Editing a minibinder against a Panacea domain protein

The target was the bacterial Antitoxin SocA-like Panacea domain-containing protein.

Target sequence: MIEFRFDIKSTTQAAAMFLKLNGQDRPMKYLGLVKLLYMADREALRRMDQPITGDKYCSMDFGPVLSEVYDLIKGNRLVPEEDRAFWAEHISDRQDHEITLLKDPGNSDLCDEFENIISEVYSKYGNMDRFDLADLTHWFPEWQYPNGSSIPIPAEKILEALGKDAQEIAEIESEVAAERYLDQILNV

Starting binder: HKEYDLMQRLRFFKQAKAFIKKNLNPEDQEEMFEYLEAILDLSKTSKEFYEELDKLVSAIEEKKKRQ

The two are predicted to dock like this:
Amino acid sequence: MIEFRFDIKSTTQAAAMFLKLNGQDRPMKYLGLVKLLYMADREALRRMDQPITGDKYCSMDFGPVLSEVYDLIKGNRLVPEEDRAFWAEHISDRQDHEITLLKDPGNSDLCDEFENIISEVYSKYGNMDRFDLADLTHWFPEWQYPNGSSIPIPAEKILEALGKDAQEIAEIESEVAAERYLDQILNV
Amino acid sequence: HKEYDLMQRLRFFKQAKAFIKKNLNPEDQEEMFEYLEAILDLSKTSKEFYEELDKLVSAIEEKKKRQ
């Protein structure tokens, strides 16, 4: 099973980049931001076999969501306090379904290709209405209609939808497992 | 992938430095820092880097048992 490491710094920087592309003082609907981040992660998986955020994905009625990002926007206190604090320093609380950039987190945790992907995703989808984005994501093969609940989307299902074969997926799983192992033993 | 891979190797390099400092006396730390720097410099792929880093962790655990 592929389990990426959630990276609050790269996630916040990607969200901030979308907000900056949207306009310095122009609020963004949070559903729109969630969809743009999902599409950016999906494209990073396609091009680099690695996501930008490392989040976990779920099918919801309005399409796929990033679970940690969704919880951060909703103010869920079960998200680790350190991650909540970093996000809240840079990204506003939602107000009337909108969010804004409070402070620029920079880009030091985004490689150039991740920045290119974010820019390309914004160019294609950034001006779409958030409900049209949601409808578009219903066409993704990994999405399952949850009928008011949520259904986990395994990373393998996204990779299969993107045309990766079993060998490619096994190689990704092996590298992610090695990284997780090293993260565990080096933090002890 | 080159920039991403380098960023990941540098992240693990920093973690390994902290691990060495936490787990070994200063005398043994210097030897392991040199080994770690060699791993970063000589590894051509992330797979090679992760494999060598695992060997370094094993070596640190052995030294720790002998304190």

None of these binders was made or assayed; all structures and outcomes are predictions.

1. The first round tried Y4E in the binder's first helix, where the tyrosine lay against target M48, Q50, C111 and F114 and hydrogen-bonded to Q50. The variant was far less likely to bind, by the model. No reliable binding mode emerged, probably because a charged glutamate is a poor substitute for an aromatic ring in this largely nonpolar patch.

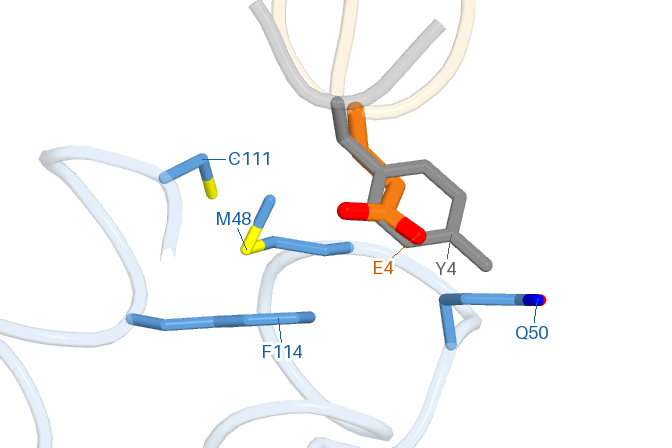
Y4E beside target M48, Q50, C111 and F114, with the old side chain in gray, the new one in orange and target residues in blue. The close-ups each come from a single predicted structure, whose polar contacts are dashed; some don't hold up in repeat predictions, and the text doesn't count them.

2. E3D and R11K came together. Binder E3 had touched target C111 and D112, bonding to the D112 backbone, while R11 rested on target R5 and formed a salt bridge with D183. Predicted binding hardly moved, and neither edit was kept. The new aspartate only grazed target C111 and the lysine only grazed target D7, suggesting that the original contacts were dispensable.

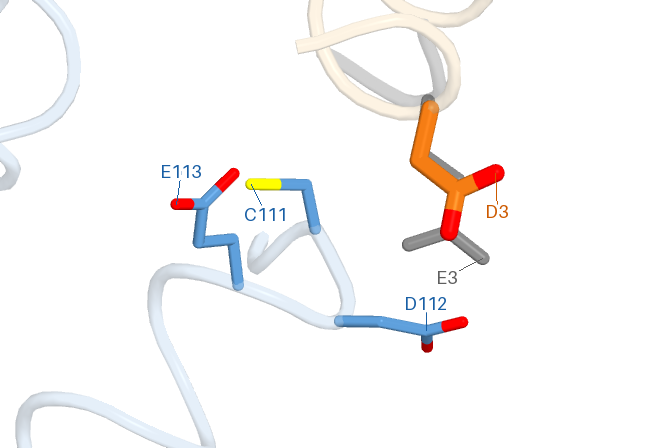
E3D with target C111, D112 and E113.

3. This round paired Q15L in the first helix with V57I in the third. Binder Q15 had hydrogen-bonded to target D183 and touched L186; V57 had touched target I185. The pair outperformed the start in silico and became the parent sequence. L15 gave up the hydrogen bond but stayed on target L186, and I57 reached both I185 and L186. Better coverage of this hydrophobic patch is a plausible reason, though neither edit can be credited alone.

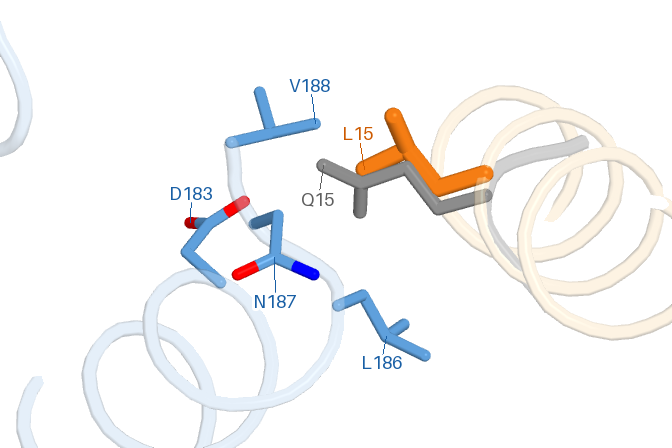
Q15L with target D183, L186, N187 and V188.

4. E3H replaced the binder glutamate that lay against target C111 and the similarly charged D112. It was predicted to be harmless but no help, and was dropped. Histidine just brushed C111. Binder K2 gained contacts around target L110 and C111 while binder H1 lost its hold on R47 and M48, so the changes may have cancelled out.

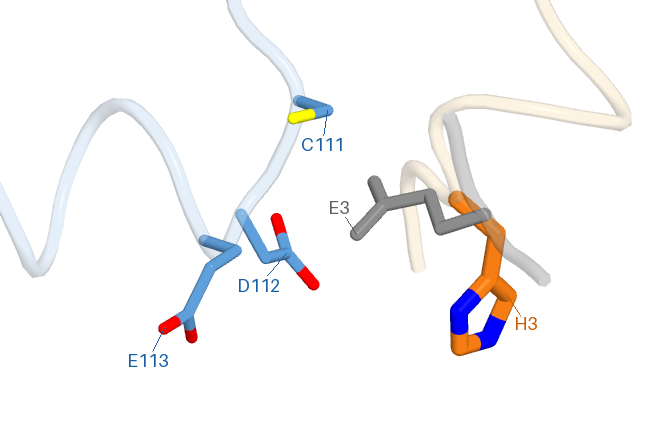
E3H with target C111, D112 and E113.

5. R11E reversed the charge of the binder residue that touched target R5 and paired with D183. In silico, it underperformed the parent sequence by a wide margin and could not be placed reliably on the target. A likely cause is repulsion between the new carboxylate and D183.

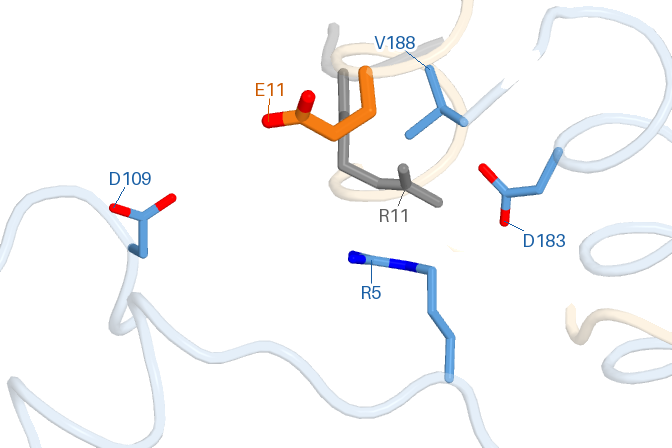
R11E overlaid on the earlier design's pose, with target R5, D109, D183 and V188.

6. At the binder's N-terminus, H1N changed a residue that touched target M48 and hydrogen-bonded to the R47 backbone. The model found binding about as likely as before, so H1 stayed. Asparagine kept only the M48 contact, which implies that the hydrogen bond was worth little.

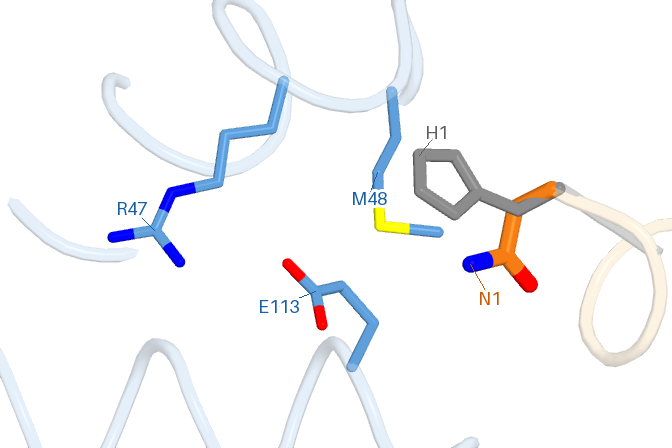
H1N with target R47, M48 and E113.

7. R11Y removed the arginine next to target R5 and D183, and D41N altered a second-helix residue with no lasting target contact. Together they were neutral in silico and were not carried forward. Tyrosine still leaned on R5 and hydrogen-bonded to D183, while binder N41 stayed uninvolved. An uncharged donor could apparently stand in for the salt bridge.

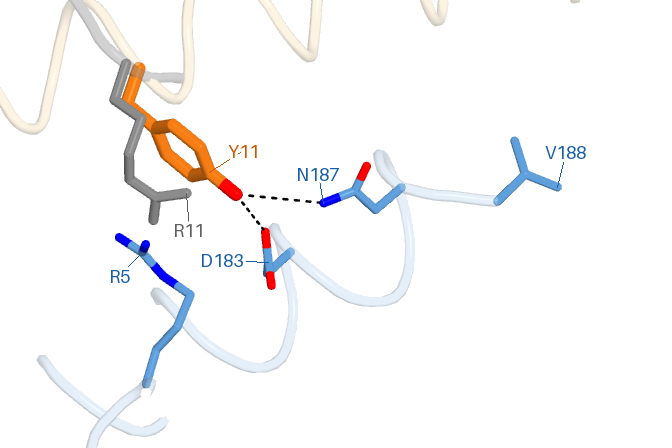
R11Y with target R5, D183, N187 and V188.

8. Y4V and F19K replaced two binder rings, the first set among target M48, Q50, C111 and F114, the second against target L186. The combination was predicted to be very harmful. Valine lost C111 and the Q50 hydrogen bond, though it still touched M48, Q50 and F114, and lysine merely skimmed I185 and L186. Poorer hydrophobic coverage at either end of the helix could be responsible.

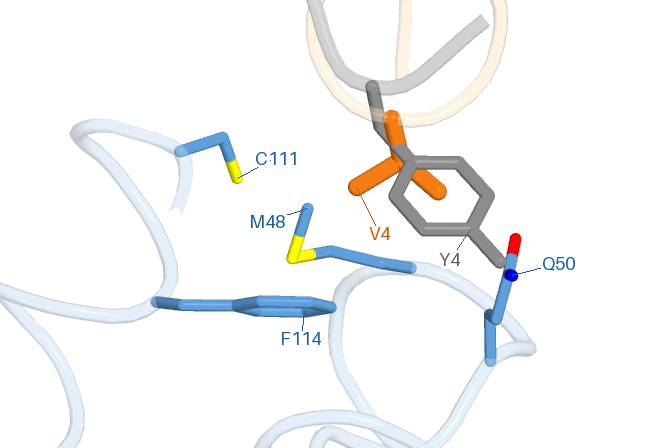
Y4V with target M48, Q50, C111 and F114.

9. Y4T was combined with F12M. Binder Y4 had occupied the patch around target F114, and F12 had lain across target E179, L182 and D183. By the model, binding became much less likely. There was no dependable pose to inspect. Losing the tyrosine ring would fit rounds 1 and 8, but F12M may have contributed too.

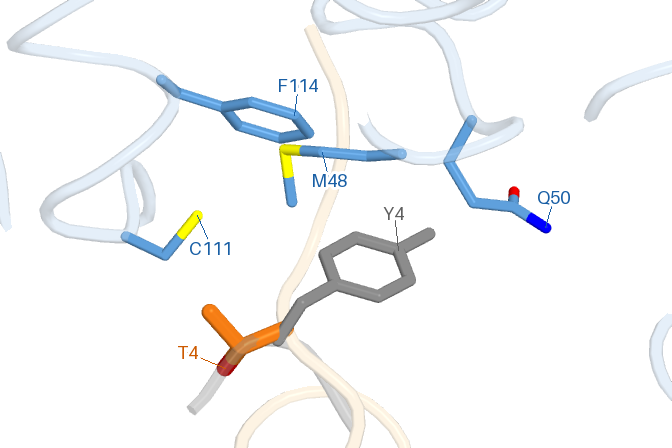
Y4T overlaid on the earlier design's pose, with target M48, Q50, C111 and F114.

10. K47M changed a lysine in the binder's third helix that had no consistent partner on the target. This edit was predicted to be helpful and joined Q15L and V57I in the parent sequence. Methionine settled against target E175 and A178, while binder Y50 gained contact with A178 and binder D54 fitted against target Y181. The flexible nonpolar side chain probably extended the interface along the target helix.

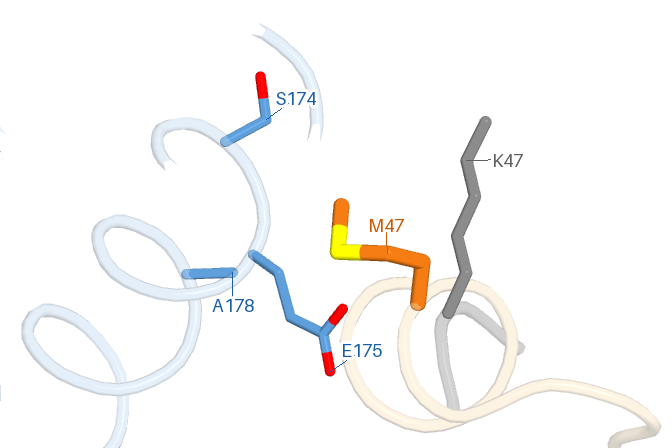
K47M with target S174, E175 and A178.

11. H1N and E3H were tried as a pair. Binder H1 now touched only target M48, and E3 still met target C111 and D112. The variant matched the parent sequence in silico and was set aside. Both replacements reproduced the old contacts, including the bond to the D112 backbone, which may explain the tie.

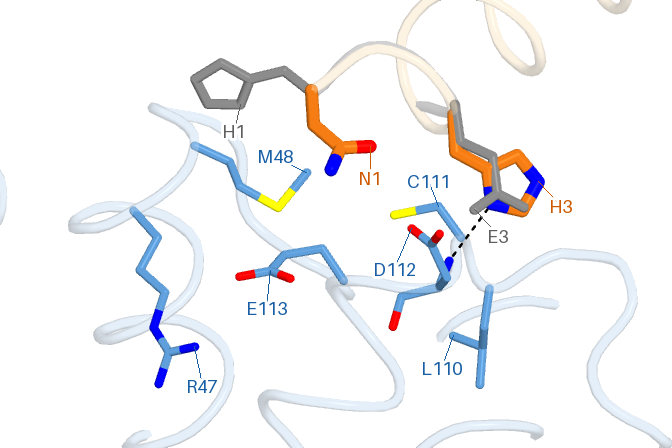
H1N and E3H with target R47, M48, C111 and D112.

12. E3H was then made alone, again removing the acid beside target C111 and D112. Binding was neither more nor less likely, by the model, and E3 remained. Histidine held those contacts and added a hydrogen bond to D112, and binder residues 2 to 4 made backbone hydrogen bonds with target E113. The contacts do not explain why this brought no gain.

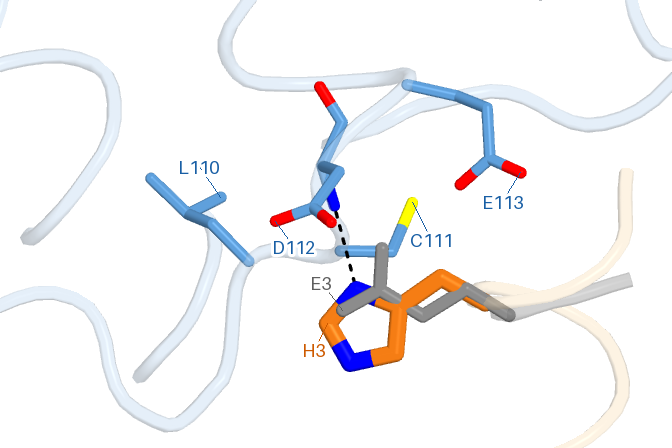
E3H with target L110, C111, D112 and E113.

13. E3H, at the same contact with target C111 and D112, was accompanied by E37D, at a second-helix site with no regular target partner. The edits were predicted to be harmless, without benefit, and neither was adopted. Binder H3 scarcely reached C111 and D37 stayed clear of the interface. Binder H1 traded target M48 for D112, and K2 bonded to the target backbone at N107 and L110. The N-terminus seemed to have several comparable arrangements.

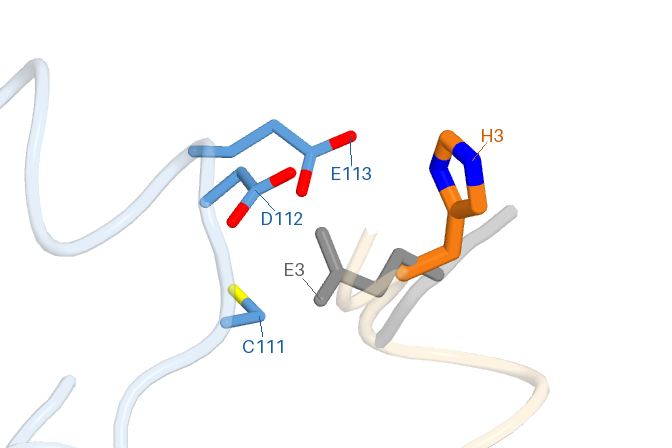
E3H near target C111, D112 and E113.

14. M7E and L53H made two nonpolar binder positions polar. M7 had rested against target D109 and C111, and L53 against target L182. The result badly underperformed in silico, with no trustworthy placement of the binder. Glutamate might be repelled by D109, and histidine might suit L182 poorly, but the two effects were not separated.

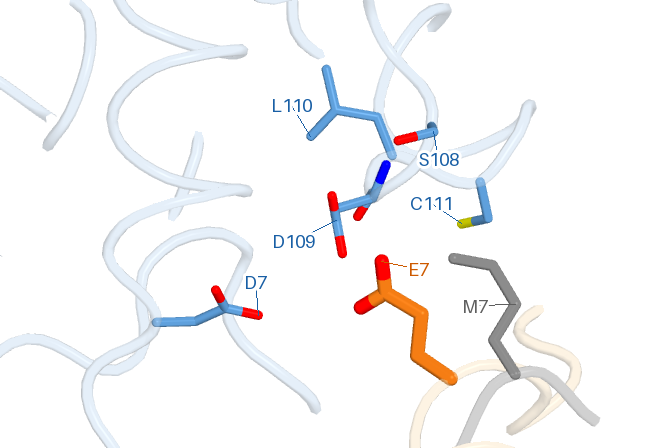
M7E overlaid on the earlier design's pose, with target D7, S108, D109, L110 and C111.

15. Q8K put a positive charge in the binder's first helix, where glutamine had only brushed target E179. It made no appreciable difference to predicted binding and was not retained. Lysine formed salt bridges with target E175 and E179, while binder Y4 lost its hydrogen bond to target Q50. That loss, or the cost of stripping water from the charges, may have offset the new pairs.

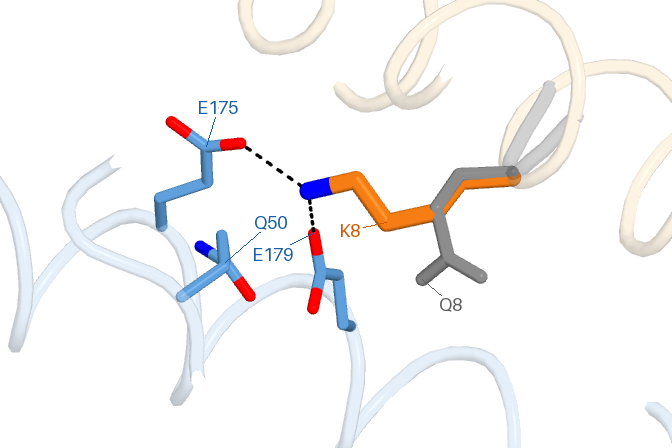
Q8K with target Q50, E175 and E179.

16. R11E was repeated on the parent sequence carrying M47, where the arginine still met target R5 and D183. Once again the model judged binding far less likely, and no convincing pose appeared. Since variants with lysine or tyrosine here were tolerated, an acid near D183 is a better explanation than the missing arginine.

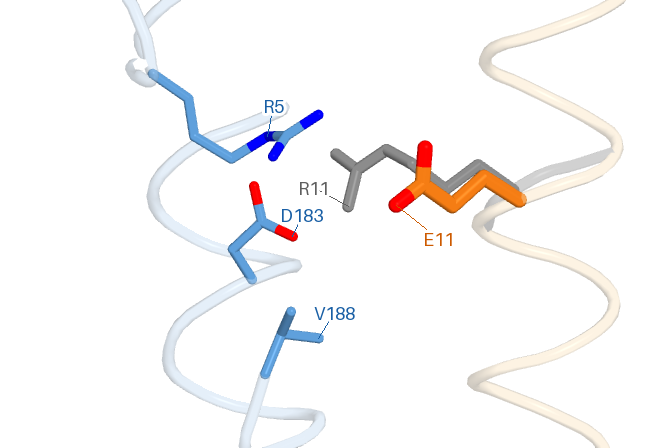
R11E overlaid on the earlier design's pose, with target R5, D183 and V188.

The best design came from round 10 and carried Q15L, K47M and V57I. It outperformed the starting binder in silico and had a confidently predicted interface.

Final binder: HKEYDLMQRLRFFKLAKAFIKKNLNPEDQEEMFEYLEAILDLSKTSMEFYEELDKLISAIEEKKKRQ

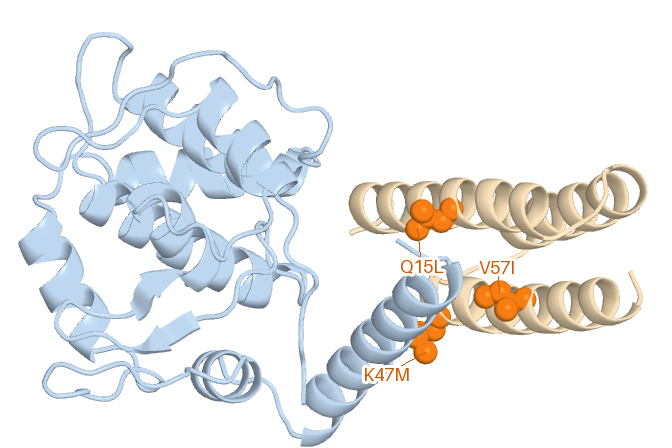
The whole final complex, with the target in pale blue, the binder in pale orange and the side chains changed by Q15L, K47M and V57I as orange spheres.

For this target, the predictions favor hydrophobic coverage of two areas. One is the patch around target M48, Q50, C111 and F114, served by binder Y4, with M7 alongside. Tyrosine appears to offer both a broad ring and a hydrogen bond, and every variant lacking it fared far worse, although only Y4E was tested alone.

The other is the target's C-terminal helix. Here the favored binder places M47 by target A178, F12, Y50 and L53 around L182, and L15, F19 and I57 over the I185 and L186 patch. Binder Y50 and D54 add hydrogen bonds to target E179 and Y181, though neither was edited. Both predicted gains involved added nonpolar contact along this helix.

Binder position 11 appears to accept arginine, lysine or tyrosine, but the predictions argue against glutamate there or at position 4. Paired edits also suggest caution with polar or charged residues at 7, 19 and 53, and with losing the ring at 12. Positions 1 and 3 tolerated the replacements tried, and extra hydrogen bonds near the N-terminus or salt bridges from position 8 brought no predicted benefit.